# Designing a minibinder for a universal stress protein

How can a small helical protein cover a surface that mixes large nonpolar side chains with charged ones? This site on a universal stress protein from Brucellaceae offers an aromatic-rich helix and neighboring loops. Its rings favor burial, while its charges need water or a partner.

Target sequence: MYNHILITTDGSAHSAKSVDQGLKLAQKLSSKVTIVTVTAPYTISGLPGGWTDTQAFIDQYEEEWKNFAEKTLSEAKKRADELNVTVETLHTSNVSAADAILAASKKLGCDLIVMASHGRTGLKRMLLGSQTNEVINMSEVPVLVVR

Starting binder: SREKVIREVIRGLEILIERVEKGDVSAEVLERIKQELKKKMSEEAVEFYDGYAKLLLSMEDPQQAKMIKKAAKKMLEKLL

Predicted starting complex, target first:
Amino acid sequence: MYNHILITTDGSAHSAKSVDQGLKLAQKLSSKVTIVTVTAPYTISGLPGGWTDTQAFIDQYEEEWKNFAEKTLSEAKKRADELNVTVETLHTSNVSAADAILAASKKLGCDLIVMASHGRTGLKRMLLGSQTNEVINMSEVPVLVVR
Amino acid sequence: SREKVIREVIRGLEILIERVEKGDVSAEVLERIKQELKKKMSEEAVEFYDGYAKLLLSMEDPQQAKMIKKAAKKMLEKLL
């Protein structure tokens, strides 16, 4: 049961808890693990100030996100190594984190998604973040939500 | 000088990000900071601050704001 677990992270403290719980579950079940993070492409037209080439700025912006994603996934992999859980990591760019997560789950044949109740955005007083709520509503596999 | 203006722009971005990280970013706060910067910086640097302040006010994700600041700072530092 649960042969390939998809664990999501956005670098927040909430996602660190979900990564930890997902890895411990995979350890007990000897599951294959993919840890995914989704970053936002640049969609704002123009640049403030007009001091830099637009495409050069966009390239640097994507590089900063790539560096952030690499650090986020490296920290999760370090935790996996401490627990002796072999993992694959995945960084993808999408305006919708939920769409990217659902697509990755389907493409990789995951049978469980593990994610935090909230990410970097959204109102804490809401029961679930908007991306988590969308994943729950659209997922064809079980979703484990970590508080 | 051009180098002085670039350094002023970078300093303004640092101030903006410090406010974003504290969660203390209202249009009123950022406008007050703009008026203080007018006393100390070139008009070009103040205009750059104002454009980035308005962009950052439009964002919900503080991590995206940080990425924009880091990218802008690195591009500006290449001009030094």

All structures and binding outcomes here are computed predictions, with nothing measured in the laboratory.

The 80-residue binder starts with helix 4 along the target helix and helix 3 against the target loop spanning I44 to W51. Each trial makes replacements in the template, the best design so far, and they carry forward only if predicted binding improves.

## Trial 1

The replacements are V25F, F48Y and L79E. Binder F48, in helix 3, rests against target W51, which L79 in helix 4 only grazes. Binder loop residue V25 has no steady contact.

Applied to this binder, the set yields a tighter predicted binder and becomes the template. Binder Y48 reaches target P48, G49 and W51, while F25 and E79 make no lasting contact. Wider coverage of the loop may help, but no replacement is isolated.

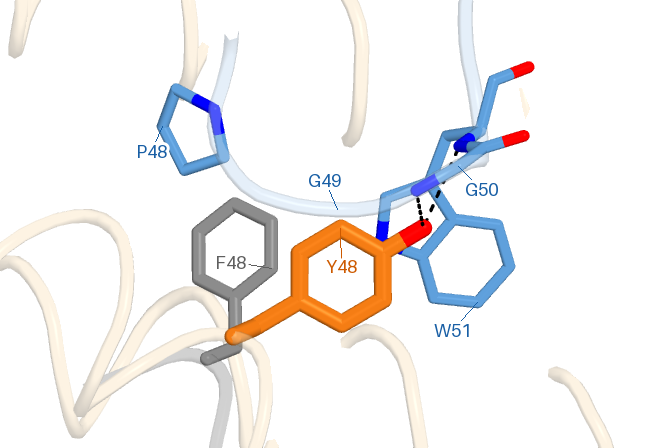
F48Y beside target P48, G49 and W51, with the old side chain gray, the new one orange and target residues blue. The close-ups each come from a single predicted structure, whose polar contacts are dashed; the text follows the consensus of the predictions, so the two can differ.

## Trial 2

A71K and K74Y alter helix 4. Binder A71 nestles among target F57, Q60 and Y61, while K74 meets target Q60 and forms a salt bridge with E64.

With these replacements, the binder is predicted to grip far worse. No reliable bound arrangement emerges. Lysine probably crowds the alanine's niche, and tyrosine lacks the charge for a salt bridge.

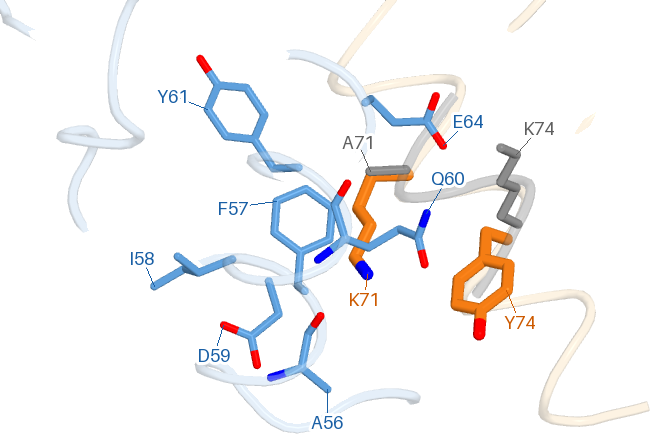
A71K and K74Y laid onto the earlier design's pose, near target F57, Q60, Y61 and E64.

## Trial 3

R2K accompanies Y48A. Binder R2, in helix 1, touches target W51, and Y48 covers target P48, G49 and W51.

The predicted affinity trails that of the template. Binder K2 has no steady partner, and A48 only brushes target P48 and W51. Losing the ring's broad surface is a plausible cause, though R2K may contribute.

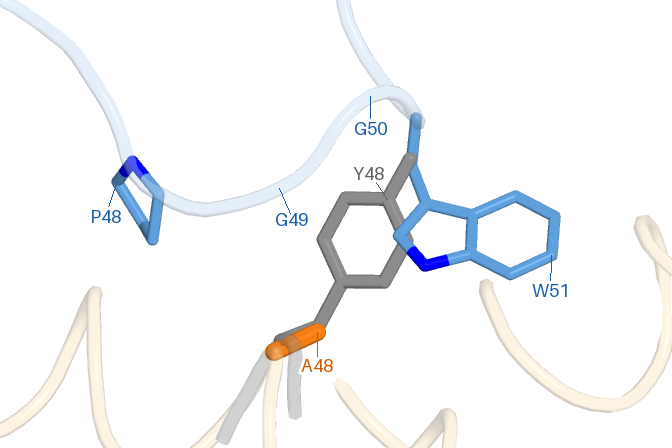
Y48A beside target P48, G49 and W51.

## Trial 4

Q63M and K69F both fall in helix 4. Binder Q63 lies against target W65, F68 and R120, whereas K69 has no regular contact.

For predicted binding, the pair is strongly beneficial, and it enters the template. Binder M63 keeps the same neighbors and F69 stays off the interface. Elsewhere, binder Y52 and L55 gain target L47, and M67 gains target F68. The helices may settle differently, but contacts at the replaced positions do not explain the gain.

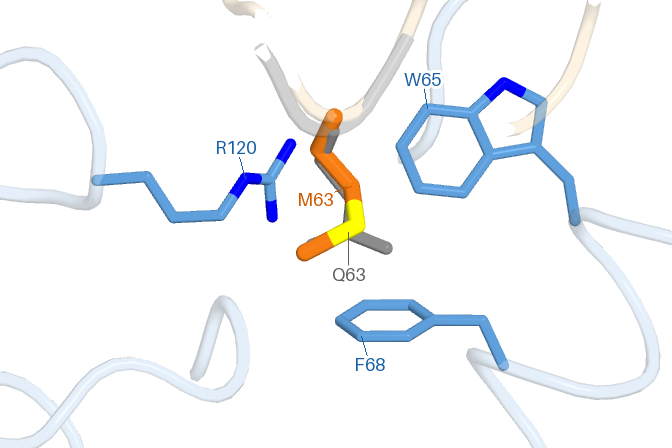
Q63M beside target W65, F68 and R120.

## Trial 5

This trial combines D61Q, I68L and A71Q. Binder loop residue D61 forms a salt bridge with target R120 and touches T121. In helix 4, I68 meets target Y42 and Y61, and A71 faces target F57, Q60 and Y61.

Together they yield a far looser predicted binder, which cannot be placed with confidence. A lost charge pair, crowding at 71 and altered branching at 68 are all possible causes.

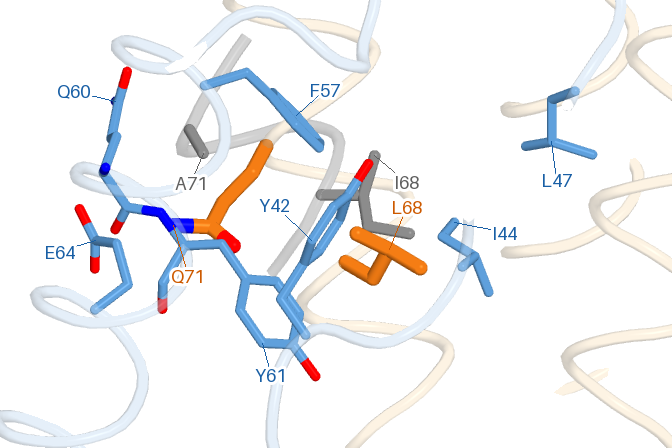
I68L and A71Q near target Y42, F57, Q60 and Y61.

## Trial 6

E60N changes a binder loop residue that skims target T121. A72G changes a helix 4 residue resting on target W51.

With both, the binder is expected to grip about the same, so the template stays. Binder N60 still skims target T121, and G72 lightly touches target W51 and F57. The methyl group at 72 appears dispensable.

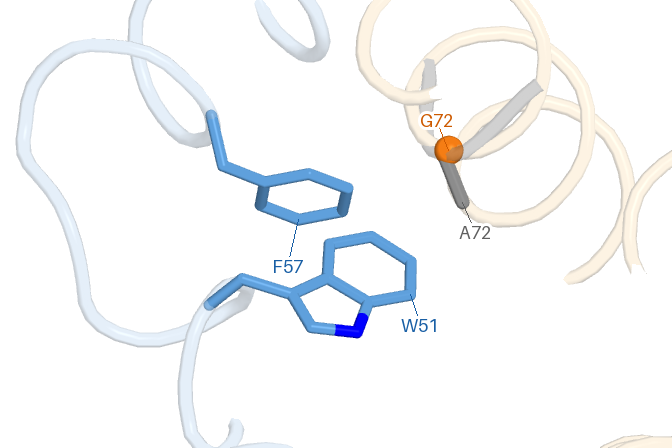
A72G beside target W51 and F57.

## Trial 7

M63Q is paired with A72M. Binder M63 adjoins target W65, F68 and R120, and A72 adjoins target W51.

The computed affinity roughly equals that of the template. Binder Q63 retains those partners, while M72 extends to target L47, W51 and F57. Binder Y52 loses its hydrogen bond to the backbone of target P48. Either both positions are tolerant, or gains and losses cancel.

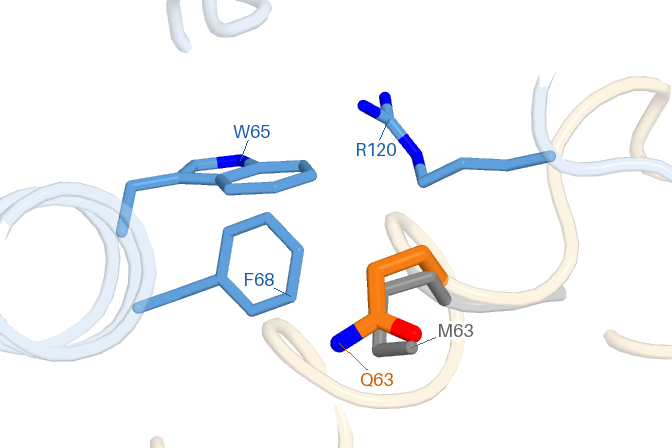
M63Q beside target W65, F68 and R120.

## Trial 8

The replacements are D61W, M63Y, Q64A and A71L. Binder D61 pairs with target R120, and M63 meets target W65, F68 and R120. Binder Q64 touches target A40 and hydrogen-bonds to target Y61, a ring that also borders binder A71.

For modelled binding, the set is strongly detrimental. Binder W61 lies against target V38, T39, A40 and A97, and Y63 shifts to target R120 and T121. Binder A64 makes only faint contact, while L71 adds target E64. The new contacts apparently cannot repay the lost salt bridge and hydrogen bond, and the added bulk may displace the helix.

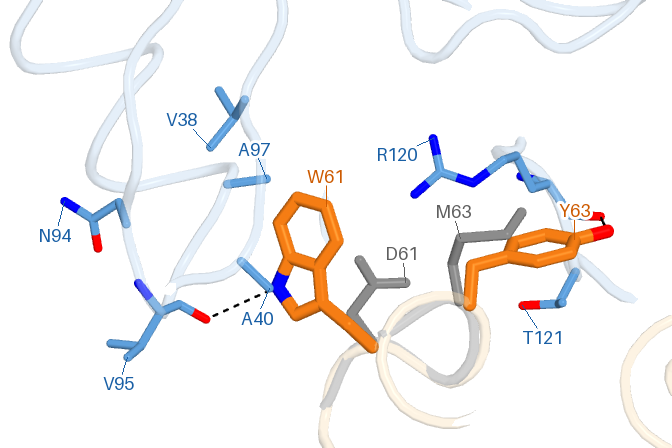
D61W and M63Y near target V38, A40, A97, R120 and T121, with the old binder laid onto the new pose.

## Trial 9

K74Q and L76I lie late in helix 4. Binder K74 touches target Q60 and pairs with target E64, while L76 touches target W51.

They yield a binder predicted to be equivalent to the template. Binder Q74 keeps target Q60, and I76 keeps target W51. Binder K70 takes over the salt bridge to target E64, which may compensate for the missing lysine.

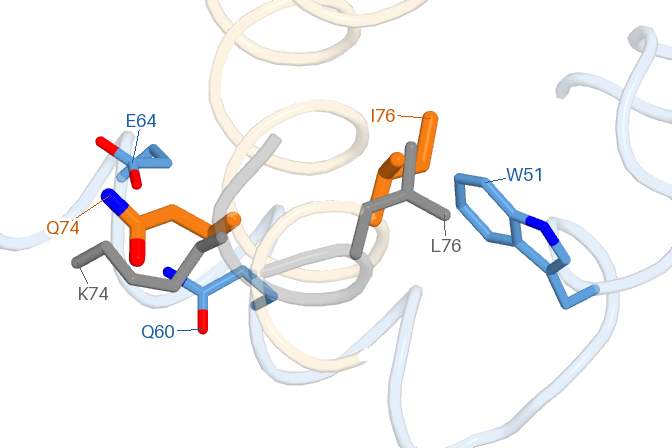
K74Q and L76I near target W51, Q60 and E64.

## Trial 10

G51D comes with Q64E. Binder G51, in helix 3, grazes target P48. Binder Q64 meets target A40 and hydrogen-bonds to target Y61.

With this pair, the modelled grip is about the same. Binder D51 sits against target P48, while binder E64 keeps target A40 but loses Y61. The hydrogen bond seems expendable, unless the fuller loop contact offsets its loss.

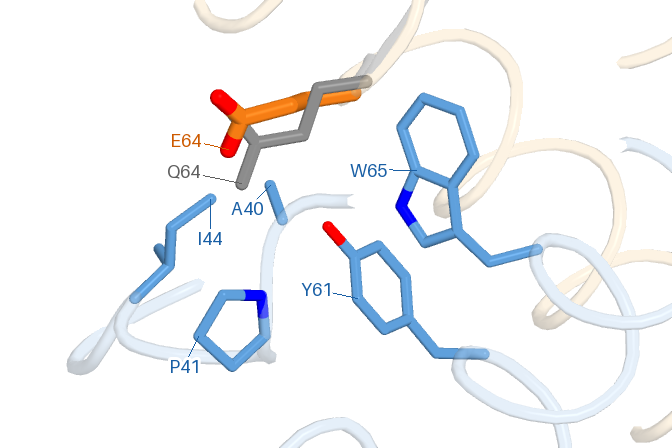
Q64E near target A40, Y61 and W65.

## Trial 11

E47K and L55P alter helix 3, and I68R and A71I alter helix 4. Binder E47 has no steady partner, L55 meets target I44 and L47, I68 meets target Y42 and Y61, and A71 faces target F57, Q60 and Y61.

The predicted affinity falls far below the template's, and the binder's placement becomes uncertain. Proline can break a helix, arginine is costly to bury, and isoleucine needs more room than alanine. Any of these could be responsible.

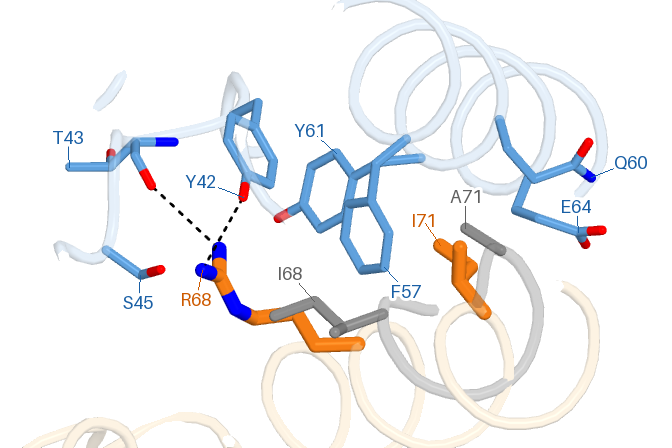
I68R and A71I near target Y42, F57, Q60 and Y61.

## Trial 12

Here the set is Y48T, Y52E and A71F. Binder Y48 covers target P48 and G49. Binder Y52, also in helix 3, touches target L47 and hydrogen-bonds to the P48 backbone. Binder A71 sits against the target helix.

For predicted binding, the combination is highly detrimental. No trustworthy complex results. It probably strips useful rings from the loop-facing surface while adding one where space is short.

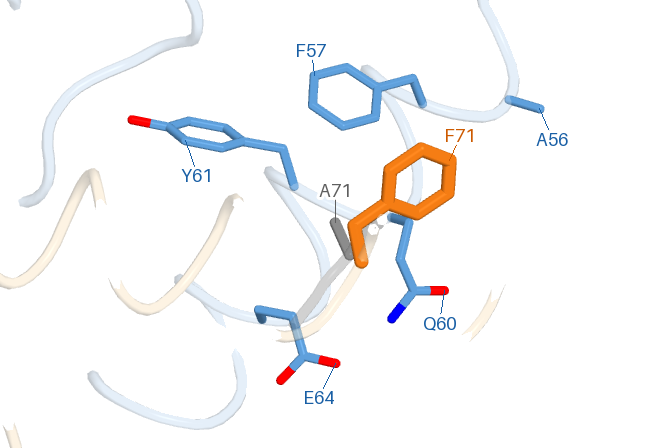
A71F near target F57, Q60 and Y61.

## Trial 13

L55V and A72L exchange nonpolar side chains. Binder L55 contacts target I44 and L47, and A72 contacts target W51.

Applied together, they yield a binder computed to be on a par with the template. Binder V55 keeps only target L47, while L72 spreads over target W51, T52 and F57. Position 72 appears to have spare room, though filling it brings no net gain here.

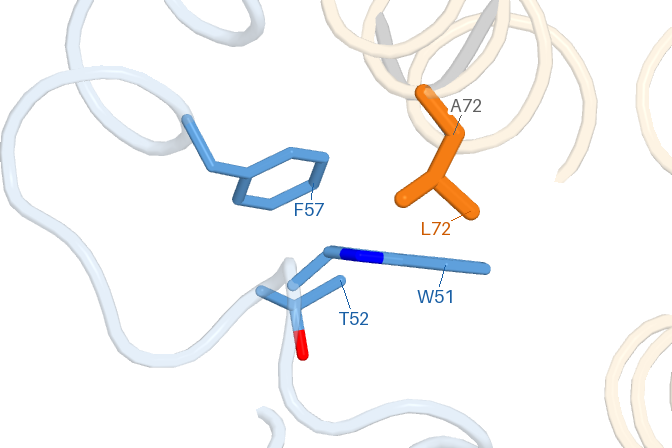
A72L beside target W51, T52 and F57.

## Trial 14

The replacements are Y52Q, E60Q, D61L and M63L. Binder Y52 engages target L47 and the P48 backbone, E60 skims target T121, D61 pairs with target R120, and M63 meets target W65, F68 and R120.

With these, the binder is predicted to grip worse. Binder positions 60 and 63 keep their contacts, but Q52 touches target P48 without the hydrogen bond, and L61 merely brushes target T121. The lost ring and polar interactions are the likeliest costs.

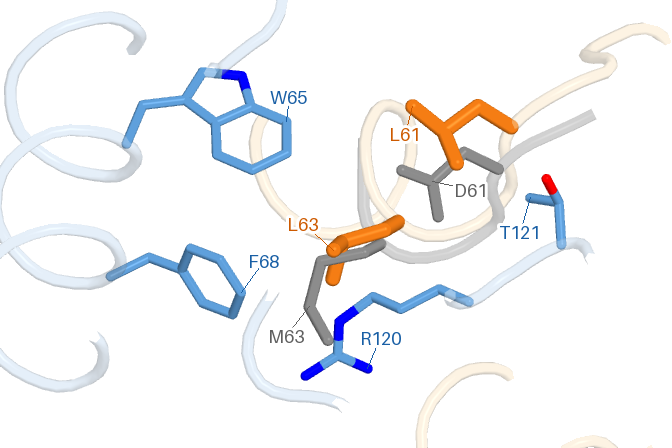
M63L and D61L near target W65, F68, R120 and T121.

## Trial 15

Y48W, E60M and I68W come together. Binder Y48 rests on target P48 and G49, E60 grazes target T121, and I68 meets target Y42 and Y61.

The expected affinity trails that of the template. Binder W48 and M60 keep the same partners, while W68 reaches target I44, L47, T52, F57 and Y61. Binder Y52 loses its hydrogen bond, and L55 loses target I44. The large ring at 68 may gain its contacts by pushing the target loop away from helix 3.

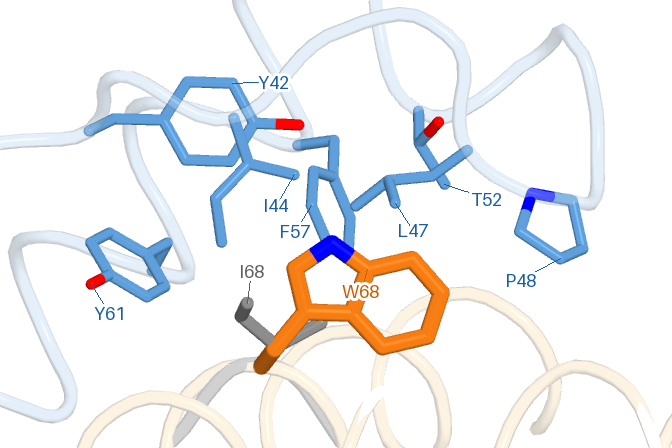
I68W among target Y42, I44, L47, F57 and Y61.

## Trial 16

Y52F accompanies M67P. Binder Y52 engages target L47 and the P48 backbone. Binder M67, in helix 4, spans target Y61, E64, W65 and F68.

For computed binding, the pair is severely detrimental. Binder F52 touches target P48 without a hydrogen bond, and P67 keeps only target Y61 and W65. Binder M63 also loses target W65 and F68. Proline probably distorts the helix, although the missing hydroxyl may matter too.

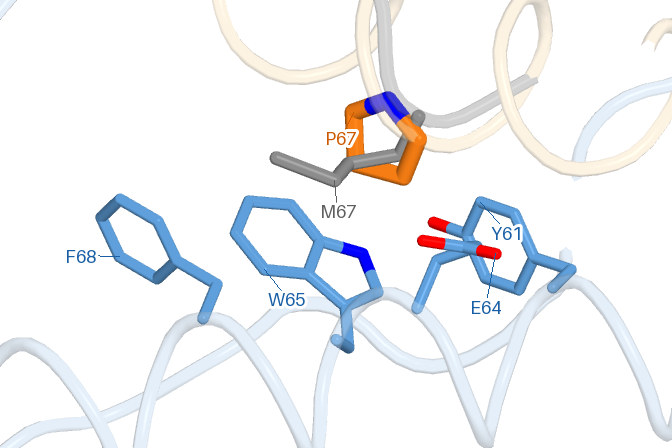
M67P beside target Y61, E64, W65 and F68.

## Trial 17

This trial makes E47N, G51Y, A71G and L76V. Binder E47 lacks a regular contact, G51 skims target P48, A71 sits among target F57, Q60 and Y61, and L76 meets target W51.

The set yields a much looser predicted binder. Binder N47 remains unengaged, Y51 leans on target P48, and V76 retains target W51. Binder G71 scarcely reaches the target helix, and Y52 and L55 lose target L47. Glycine may underfill the niche and weaken helix 4, while the new tyrosine may disturb the target loop.

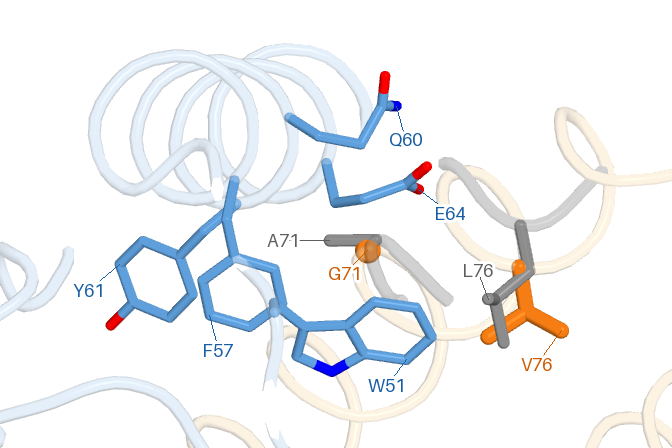
A71G and L76V near target W51, F57, Q60 and Y61.

## Trial 18

The replacements are V9K, Y48F, E60P and M63Q. Binder V9, in helix 1, has no steady contact. Binder Y48 covers target P48 and G49, E60 grazes target T121, and M63 meets target W65, F68 and R120.

The predicted affinity exceeds that of the template, and the set is kept. Binder K9 stays off the interface, F48 retains target P48, and positions 60 and 63 keep their neighbors. Binder E79 gains a hydrogen bond to target W51. That bond, or a loop stiffened by proline, may help, but the contacts do not settle the cause.

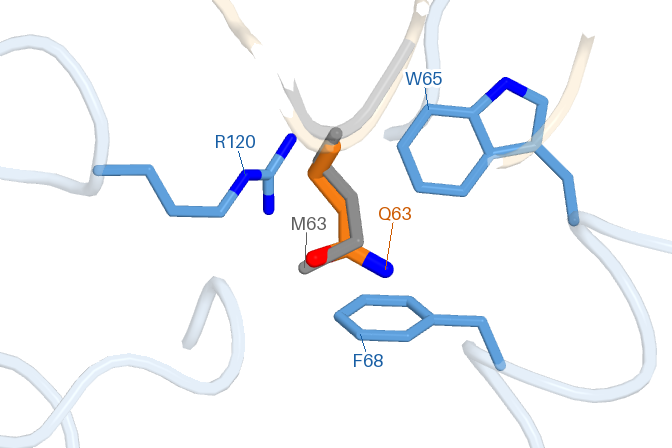
M63Q with target W65, F68 and R120.

## What this target wants from a binder

The best design overall comes from trial 18: SREKVIREKIRGLEILIERVEKGDFSAEVLERIKQELKKKMSEEAVEFYDGYAKLLLSMPDPQQAKMIFKAAKKMLEKEL

It is predicted to bind far better than the start, with a confidently modelled interface. It carries V9K, V25F, E60P, K69F and L79E, while positions 48 and 63 are back to their starting residues. Of the new side chains, only E79 engages the target appreciably, so much of the gain may be indirect.

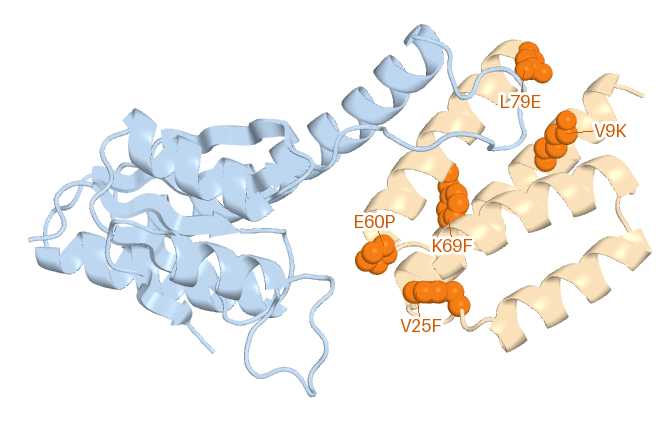
The whole final complex, with the target pale blue, the binder pale orange and side chains that differ from the start as orange spheres.

Because replacements always come in groups, preferences at single positions are inferences. In binder helix 4, the predictions favor alanine at 71, against target F57, Q60 and Y61. Every design with a larger or smaller residue there fares far worse. They also favor a flexible nonpolar methionine at 67, across target Y61 and W65, and a medium-sized isoleucine at 68, beside target Y42 and Y61.

In binder helix 3, they favor phenylalanine or tyrosine at 48 over target P48, tyrosine at 52 to bond with that proline's backbone, and an aliphatic residue at 55 against target L47. Nonpolar binder residues at 75 and 76 cover target W51. At the edges, the favored designs pair binder D61 with target R120 and offer target E64 a lysine from 74 or 70.

Binder position 63 accepts glutamine or methionine, and 72 tolerates a range of sizes. The predictions disfavor proline within the contacting helices, great bulk or charge at 68, loss of the rings at 48 and 52, and removal of the acid at 61.